# Mutating a helical minibinder against a Gloeocapsopsis DUF559 protein

An arginine projecting from the target's last helix was the most distinctive residue of the site, offering both a charged tip for polar partners and an aliphatic stem for packing. The target was a DUF559 domain-containing protein from Gloeocapsopsis. All structures and binding effects described here, however plausible, were computed rather than measured.

Target sequence: MPALSDTYSTNIQHILSDALTSAGIEHIQNHCLDGYHFNFAFPGHKLIVEVDSNKYSGNLYKKAEQKADDQQRDARLNQLGYQVIRYSNQAVKNSTKGVVLSIQRHLLACQAQKTK

Starting binder: SRLLRAMRRERNVFALLLEVLGEASRVVKDPKDMKKIDAVIIAFGYAFQQSGKDDPSDKEIDKLVDKAVKNLKKDGYDVFSDKSVKLLKDILKE

Computed backbone of the complex, before any changes:
Amino acid sequence: MPALSDTYSTNIQHILSDALTSAGIEHIQNHCLDGYHFNFAFPGHKLIVEVDSNKYSGNLYKKAEQKADDQQRDARLNQLGYQVIRYSNQAVKNSTKGVVLSIQRHLLACQAQKTK
Amino acid sequence: SRLLRAMRRERNVFALLLEVLGEASRVVKDPKDMKKIDAVIIAFGYAFQQSGKDDPSDKEIDKLVDKAVKNLKKDGYDVFSDKSVKLLKDILKE
């Protein structure tokens, strides 16, 4: 049922991808890095963006398991120099330009940290 | 506000928001401060998409910002002070 239950999440990812494209931001969807799959990666930048739902907020076991998995993934990517940023489905849907601008700020910060 | 109309026209929105937010967050290297800047930017986006008008009143802007902050707290962005909320409202009323 993941594919059927993910129709809403796929639509949200499409909203963000279209907005990133309209802003001229090159990105890769469903990027595989270090054996993990991520919603968005940005060529030339060590930045990963995930769009997460709160659908497990009422289930303590699944919520705790997801949190532990995320912490492990984030720690591995941080060791590789990556920053991982998460946005809720609500933020992407209801503040699309705000999310895009937040991403652009982080991309600029990544470029500024590339010293000679 | 002029800012909301500019955001709807989609020209140089990134540069405009960075100019506005740069005064509030000049030197940001602390992850907590970066998350505050993200929260403020996303709150701008909420107000933009929920306004539905080119020129909402000051009172409508207050309500939009309060709602955006409430939604961001649900998303785990509990980083707004009364001062930062007032700053966001003042910027959107410009």
């Amino acid at each position: 049922m993941p594919a059927l239950s993910d129709t809403y999440s796929t639509n949200i990812q499409h909203i963000l991808s279209d907005a990133l494209t309209s802003a001229g931001i090159e990105h890769i969807q469903n990027h595989c890095l270090d054996g993990y799959h991520f919603n968005f990666a940005f060529p030339g930048h060590k930045l990963i963006v995930e769009v997460d739902s709160n659908k497990y907020s009422g289930n303590l076991y699944k919520k705790a398991e997801q949190k532990a998995d995320d912490q492990q993934r984030d720690a591995r990517l941080n060791q590789l120099g990556y920053q991982v940023i998460r946005y809720s489905n609500q933020a992407v849907k209801n503040s699309t330009k705000g999310v895009v601008l937040s991403i652009q700020r982080h991309l600029l910060a990544c470029q500024a940290q590339k010293t000679k | 506000s002029r800012l909301l109309r500019a955001m709807r026209r989609e020209r140089n929105v990134f540069a405009l928001l960075l100019e506005v937010l740069g005064e509030a967050s000049r030197v940001v290297k602390d992850p907590k401060d970066m998350k505050k800047i993200d929260a403020v930017i996303i709150a701008f986006g909420y107000a933009f998409q929920q306004s539905g008008k080119d020129d909402p009143s000051d009172k409508e802007i207050d309500k939009l910002v309060d709602k955006a902050v409430k939604n961001l707290k649900k998303d785990g962005y509990d980083v707004f002070s009364d001062k930062s909320v007032k700053l966001l409202k003042d910027i959107l009323k410009e």

In the starting model, this arginine, R105, formed a salt bridge with D38 of the binder's third helix. That helix ran along the target as far as K93, while the binder's second helix lay against L101 and Q104.

## Round 1: L18A/V40T/I42L

Binder L18, in helix 2, grazed target L108. In helix 3, V40 had no stable partner, while I42 rested on Y87 and made a backbone hydrogen bond to S95. The modelled interface improved greatly, and the variant became the current lead. A18 met Q104, L42 added G98 and V99, and binder S25 and Q50 gained hydrogen bonds to R105 and the N94 backbone, respectively. A closer fit seemed likely, although no single mutation could be credited.

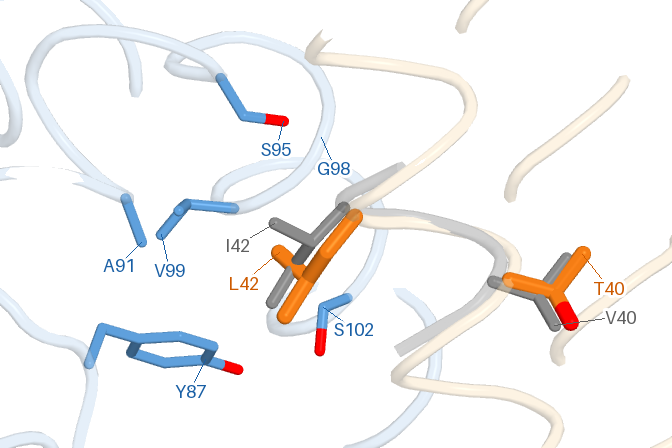
I42L and V40T near target Y87, S95, G98 and V99, with old side chains gray, new ones orange and target residues blue. The close-ups each come from a single predicted structure, whose polar contacts are dashed; the discussion ignores those that don't recur across predictions.

## Round 2: A18V/L21I/I41V

Binder A18 touched target Q104, L21 leaned on R105, and I41 covered G98, L101, S102 and R105. The variant was a far poorer predicted binder and could not be placed reliably. Altered branching or the shorter side chain at 41 may have disrupted packing.

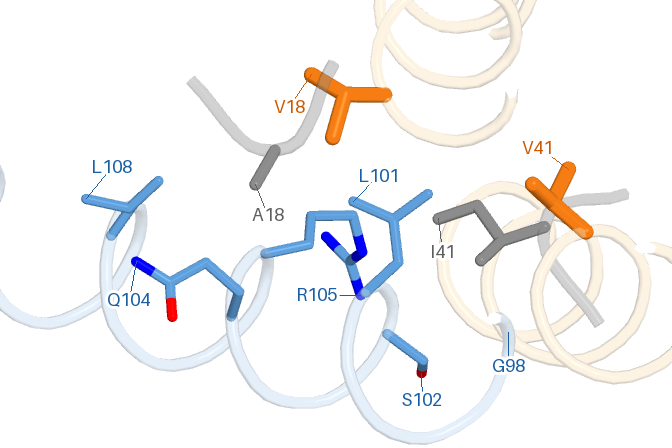
A18V and I41V laid onto the earlier pose, beside target L101, Q104 and R105.

## Round 3: L42M

The lead's L42 sat against target Y87, G98 and V99. Methionine was predicted to be strongly deleterious. It retained Y87 and the backbone bond to S95 but lost G98 and V99, suggesting that an unbranched chain filled this space less well.

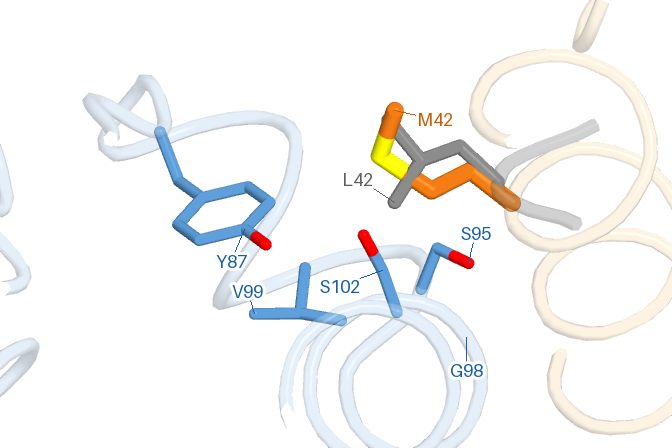
L42M among target Y87, G98 and V99.

## Round 4: L17Y/F48L/D75N

Binder L17 brushed target L101, F48 lay against K97, and D75 hydrogen-bonded to S88. Together the mutations were far inferior by the score, and no dependable pose emerged. Added bulk at 17 or lost aromatic packing at 48 could have contributed.

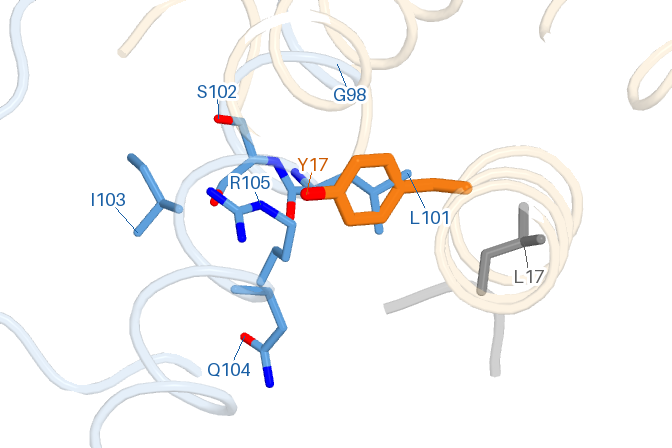
L17Y superimposed on the earlier pose, near target L101, Q104 and R105.

## Round 5: L42F

Phenylalanine replaced the binder leucine that contacted target Y87, G98 and V99. This was predicted to impair binding severely. The pose was uncertain, but a rigid ring was plausibly too large for the space leucine occupied.

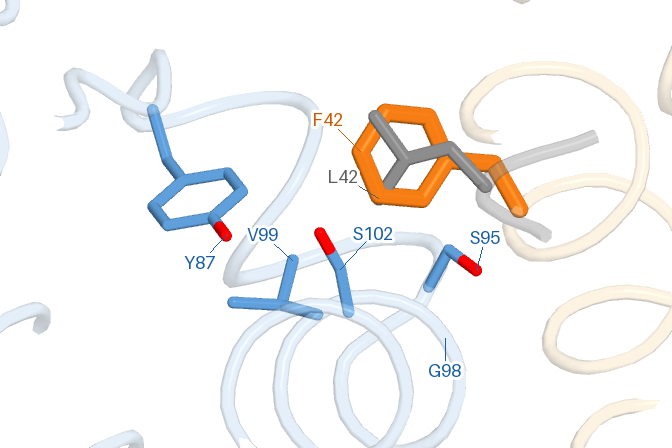
L42F with target Y87, G98 and V99.

## Round 6: L21I

Binder L21, which rested against target R105, was exchanged for its isomer. The modelled interface deteriorated sharply, leaving no reliable pose. Branching nearer the backbone may have suited the helix or its packing against the arginine less well, and this mutation alone could have accounted for round 2.

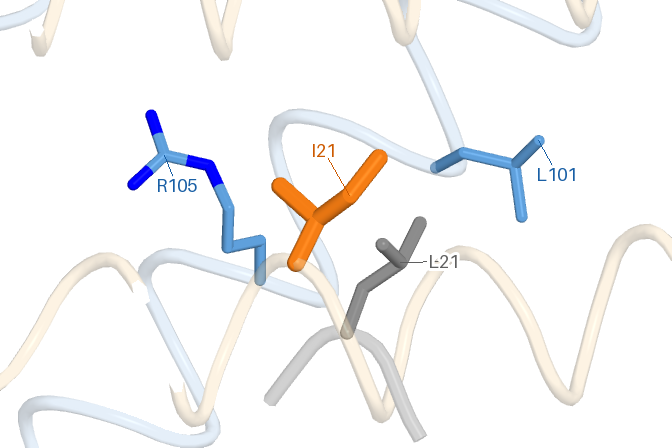
L21I beside target L101 and R105.

## Round 7: S25R/L42F/Y46P

Binder S25 hydrogen-bonded to target R105, L42 occupied the patch around V99, and Y46 lay along N94 and S95. The combination was predicted to be highly deleterious, with no credible placement. L42F had already fared badly alone; charge repulsion from R105 and a proline within helix 3 may have added to the damage.

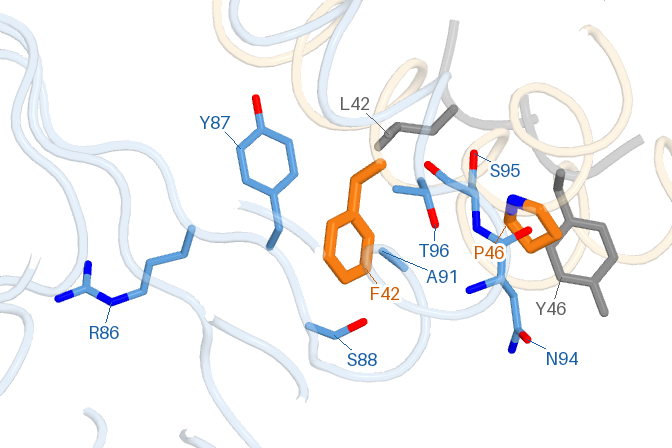
L42F and Y46P laid onto the earlier pose, near target Y87, N94 and S95.

## Round 8: A18I

The binder's small A18 lay against target Q104. Isoleucine made a poorer predicted binder. It contacted L101 instead, suggesting that a larger side chain could not sit where alanine had.

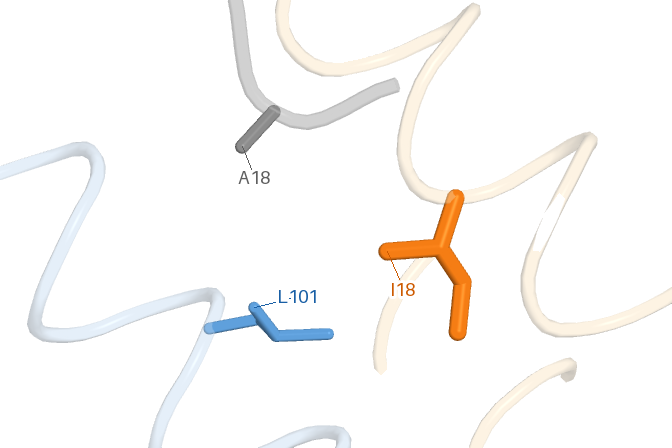
A18I beside target L101, with the old binder laid onto the new pose.

## Round 9: S25G/Q49F/Y77T

Binder S25 bonded to target R105, Q49 hydrogen-bonded to the backbone of K93 and T96, and the loop residue Y77 skimmed R86 and Y87. By the score, this variant was far inferior, and its placement was unresolved. Phenylalanine could not supply glutamine's side-chain hydrogen bonds, and glycine may have loosened helix 2.

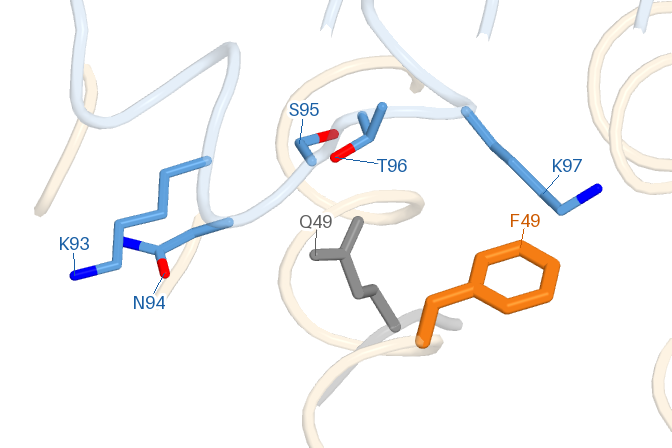
Q49F superimposed on the earlier pose, facing target K93, N94 and T96.

## Round 10: A47V

A47, in binder helix 3, had no persistent contact with the target. Valine was predicted to be beneficial and was carried into the current lead. It had no steady target partner either, and binder I37 lost its contact with R105, so the contacts did not explain the gain.

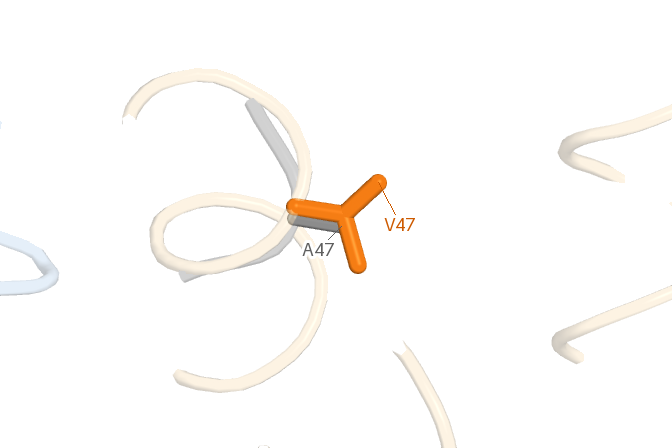
A47V, with no target residue near enough to be drawn.

## Round 11: G22D/D38E/Q49S

Binder G22 lightly touched target R105 and L108. D38 paired with R105 and hydrogen-bonded to S102 and H106, while Q49 engaged K93, N94 and T96. The mutations were predicted to impair binding greatly and yielded no trustworthy pose. Lengthening one polar side chain and shortening another may have misaligned their bonds, although crowding at 22 was also possible.

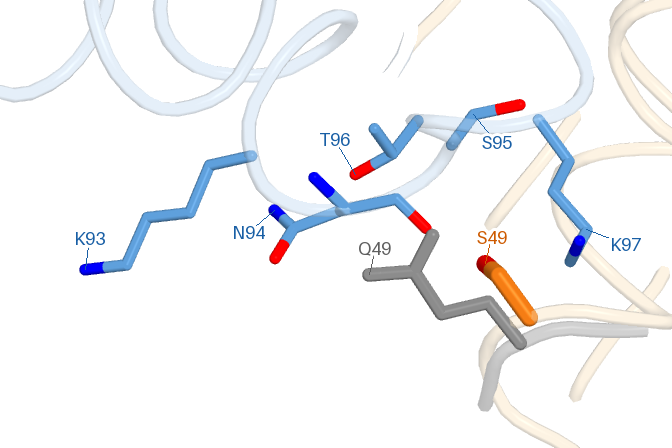
Q49S laid onto the earlier pose, near target K93, N94 and T96.

## Round 12: E19L/S25R/Y46F

Binder E19 grazed target L108, S25 bonded to R105, and Y46 touched N94 with a backbone hydrogen bond to S95. A much poorer predicted binder resulted, without a settled pose. As in round 7, arginine beside R105 was a plausible cause, but it was never tested alone.

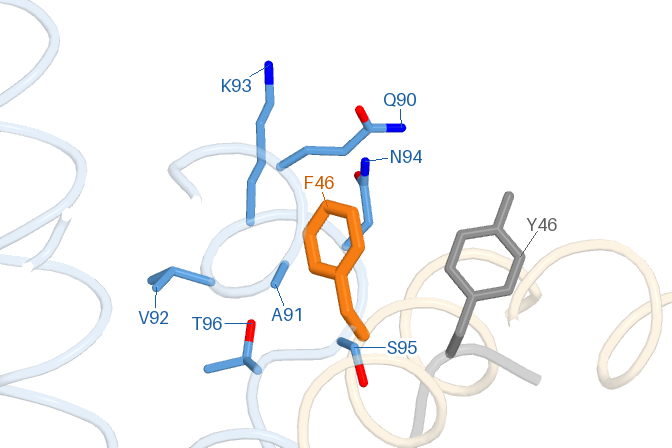
Y46F superimposed on the earlier pose, beside target N94 and S95.

## Round 13: V27A

V27, in binder helix 2, made no lasting target contact. Its truncation was predicted to be neutral and was not retained. Alanine likewise found no partner, consistent with a position outside the interface.

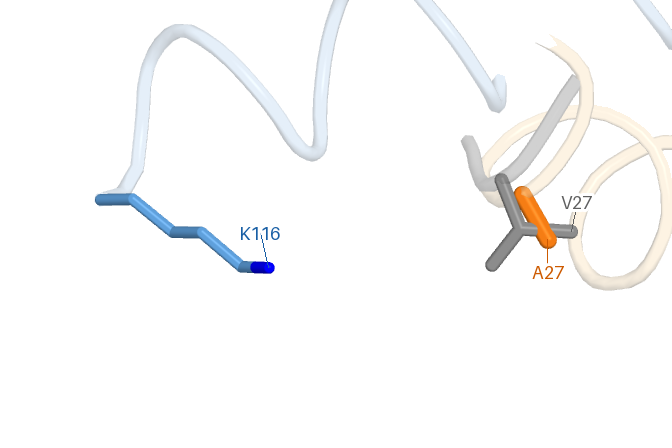
V27A with target K116.

## Round 14: M34S

Binder M34, in helix 3, lay against target R105. With serine the modelled interface improved, and this design became the current lead. S34 hydrogen-bonded to R105 through both backbone and side chain, and the pose shifted. Binder M7 reached K97 and V13 reached A23, while F14 left K97 and L101, and A18 left Q104. The gain may have reflected a better polar partner for the arginine, the repositioning, or both.

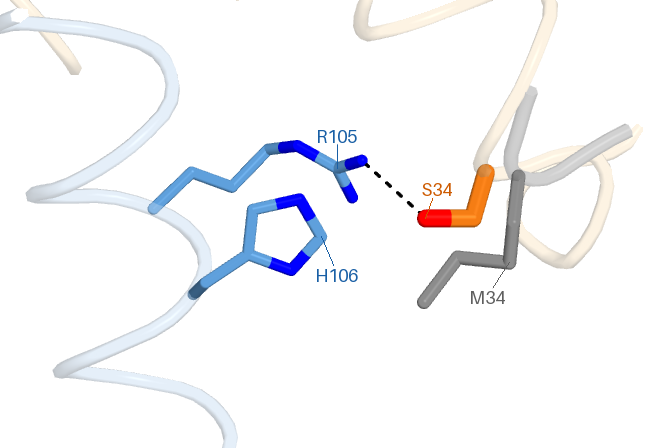
M34S beside target R105 and H106.

## Round 15: D75Y

D75, in binder helix 4, hydrogen-bonded to target S88 and Q90. Tyrosine was about equivalent by the score, so the lead kept aspartate. The ring settled against N54, S88 and Q90, perhaps offsetting the lost hydrogen bonds with packing.

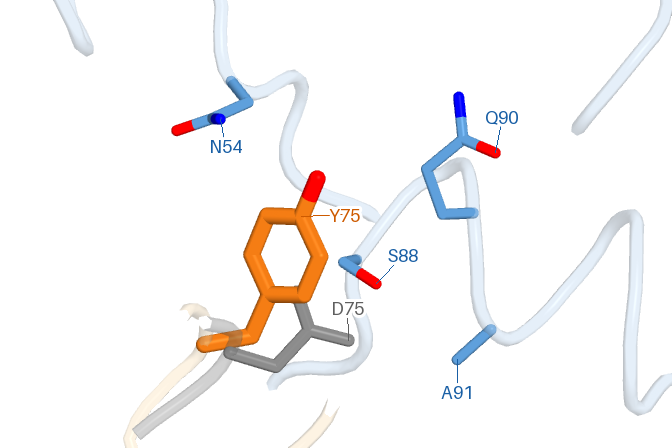
D75Y among target N54, S88 and Q90.

## Round 16: M7F/I37L/Q49N

Binder M7 contacted target K97, I37 again touched R105 in this lead, and Q49 bonded to K93 and T96. The set was predicted to be neutral and was not adopted. F7 added L101, L37 kept R105, and the shorter N49 bonded to the N94 backbone instead. Each replacement apparently preserved the necessary chemistry, though opposing effects could have cancelled.

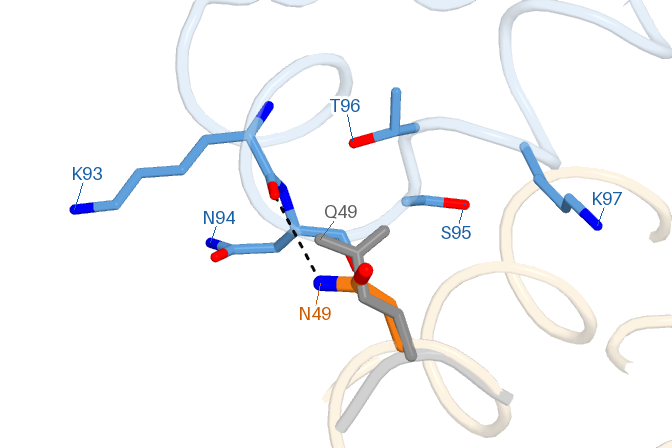
Q49N near target K93, N94 and T96.

## The resulting design and the target's preferences

The best design was that of round 14, carrying L18A/M34S/V40T/I42L/A47V. It was a far better predicted binder than the start, with a confidently modelled interface.

Final binder: SRLLRAMRRERNVFALLAEVLGEASRVVKDPKDSKKIDATILAFGYVFQQSGKDDPSDKEIDKLVDKAVKNLKKDGYDVFSDKSVKLLKDILKE

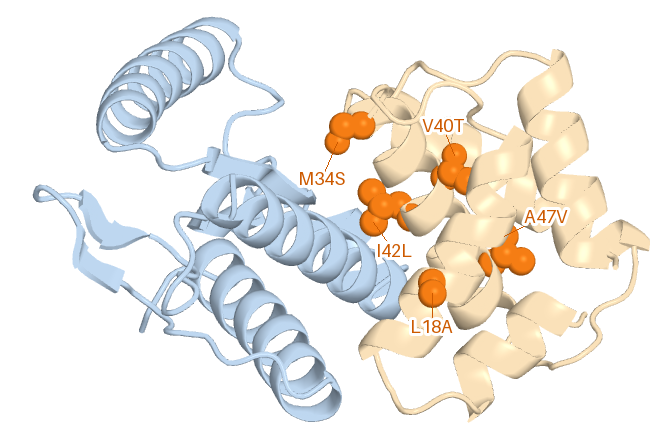
The final complex, with the target pale blue, the binder pale orange and side chains that differ from the start as orange spheres.

The predictions favored a binder that surrounded target R105 with complementary groups: aspartate at 38 for the salt bridge, serine at 34 for hydrogen bonding, and aliphatic side chains at 21 and 37 for packing. Binder L16, L17 and I41 covered target L101, while L42 fitted against G98 and V99. Shape mattered as well as hydrophobicity, since single mutations favored leucine over isoleucine at 21, leucine over methionine or phenylalanine at 42, and alanine over isoleucine at 18.

Further along helix 3, Y46 and amide side chains at 49 and 50 engaged the target from K93 to T96. Valine was preferred at 47 for reasons the contacts did not reveal, whereas 27 and 75 tolerated the changes tried. The predictions also argued against arginine at 25, glutamate at 38, proline at 46 and loss of the amide at 49, though less firmly, because each appeared only alongside other mutations.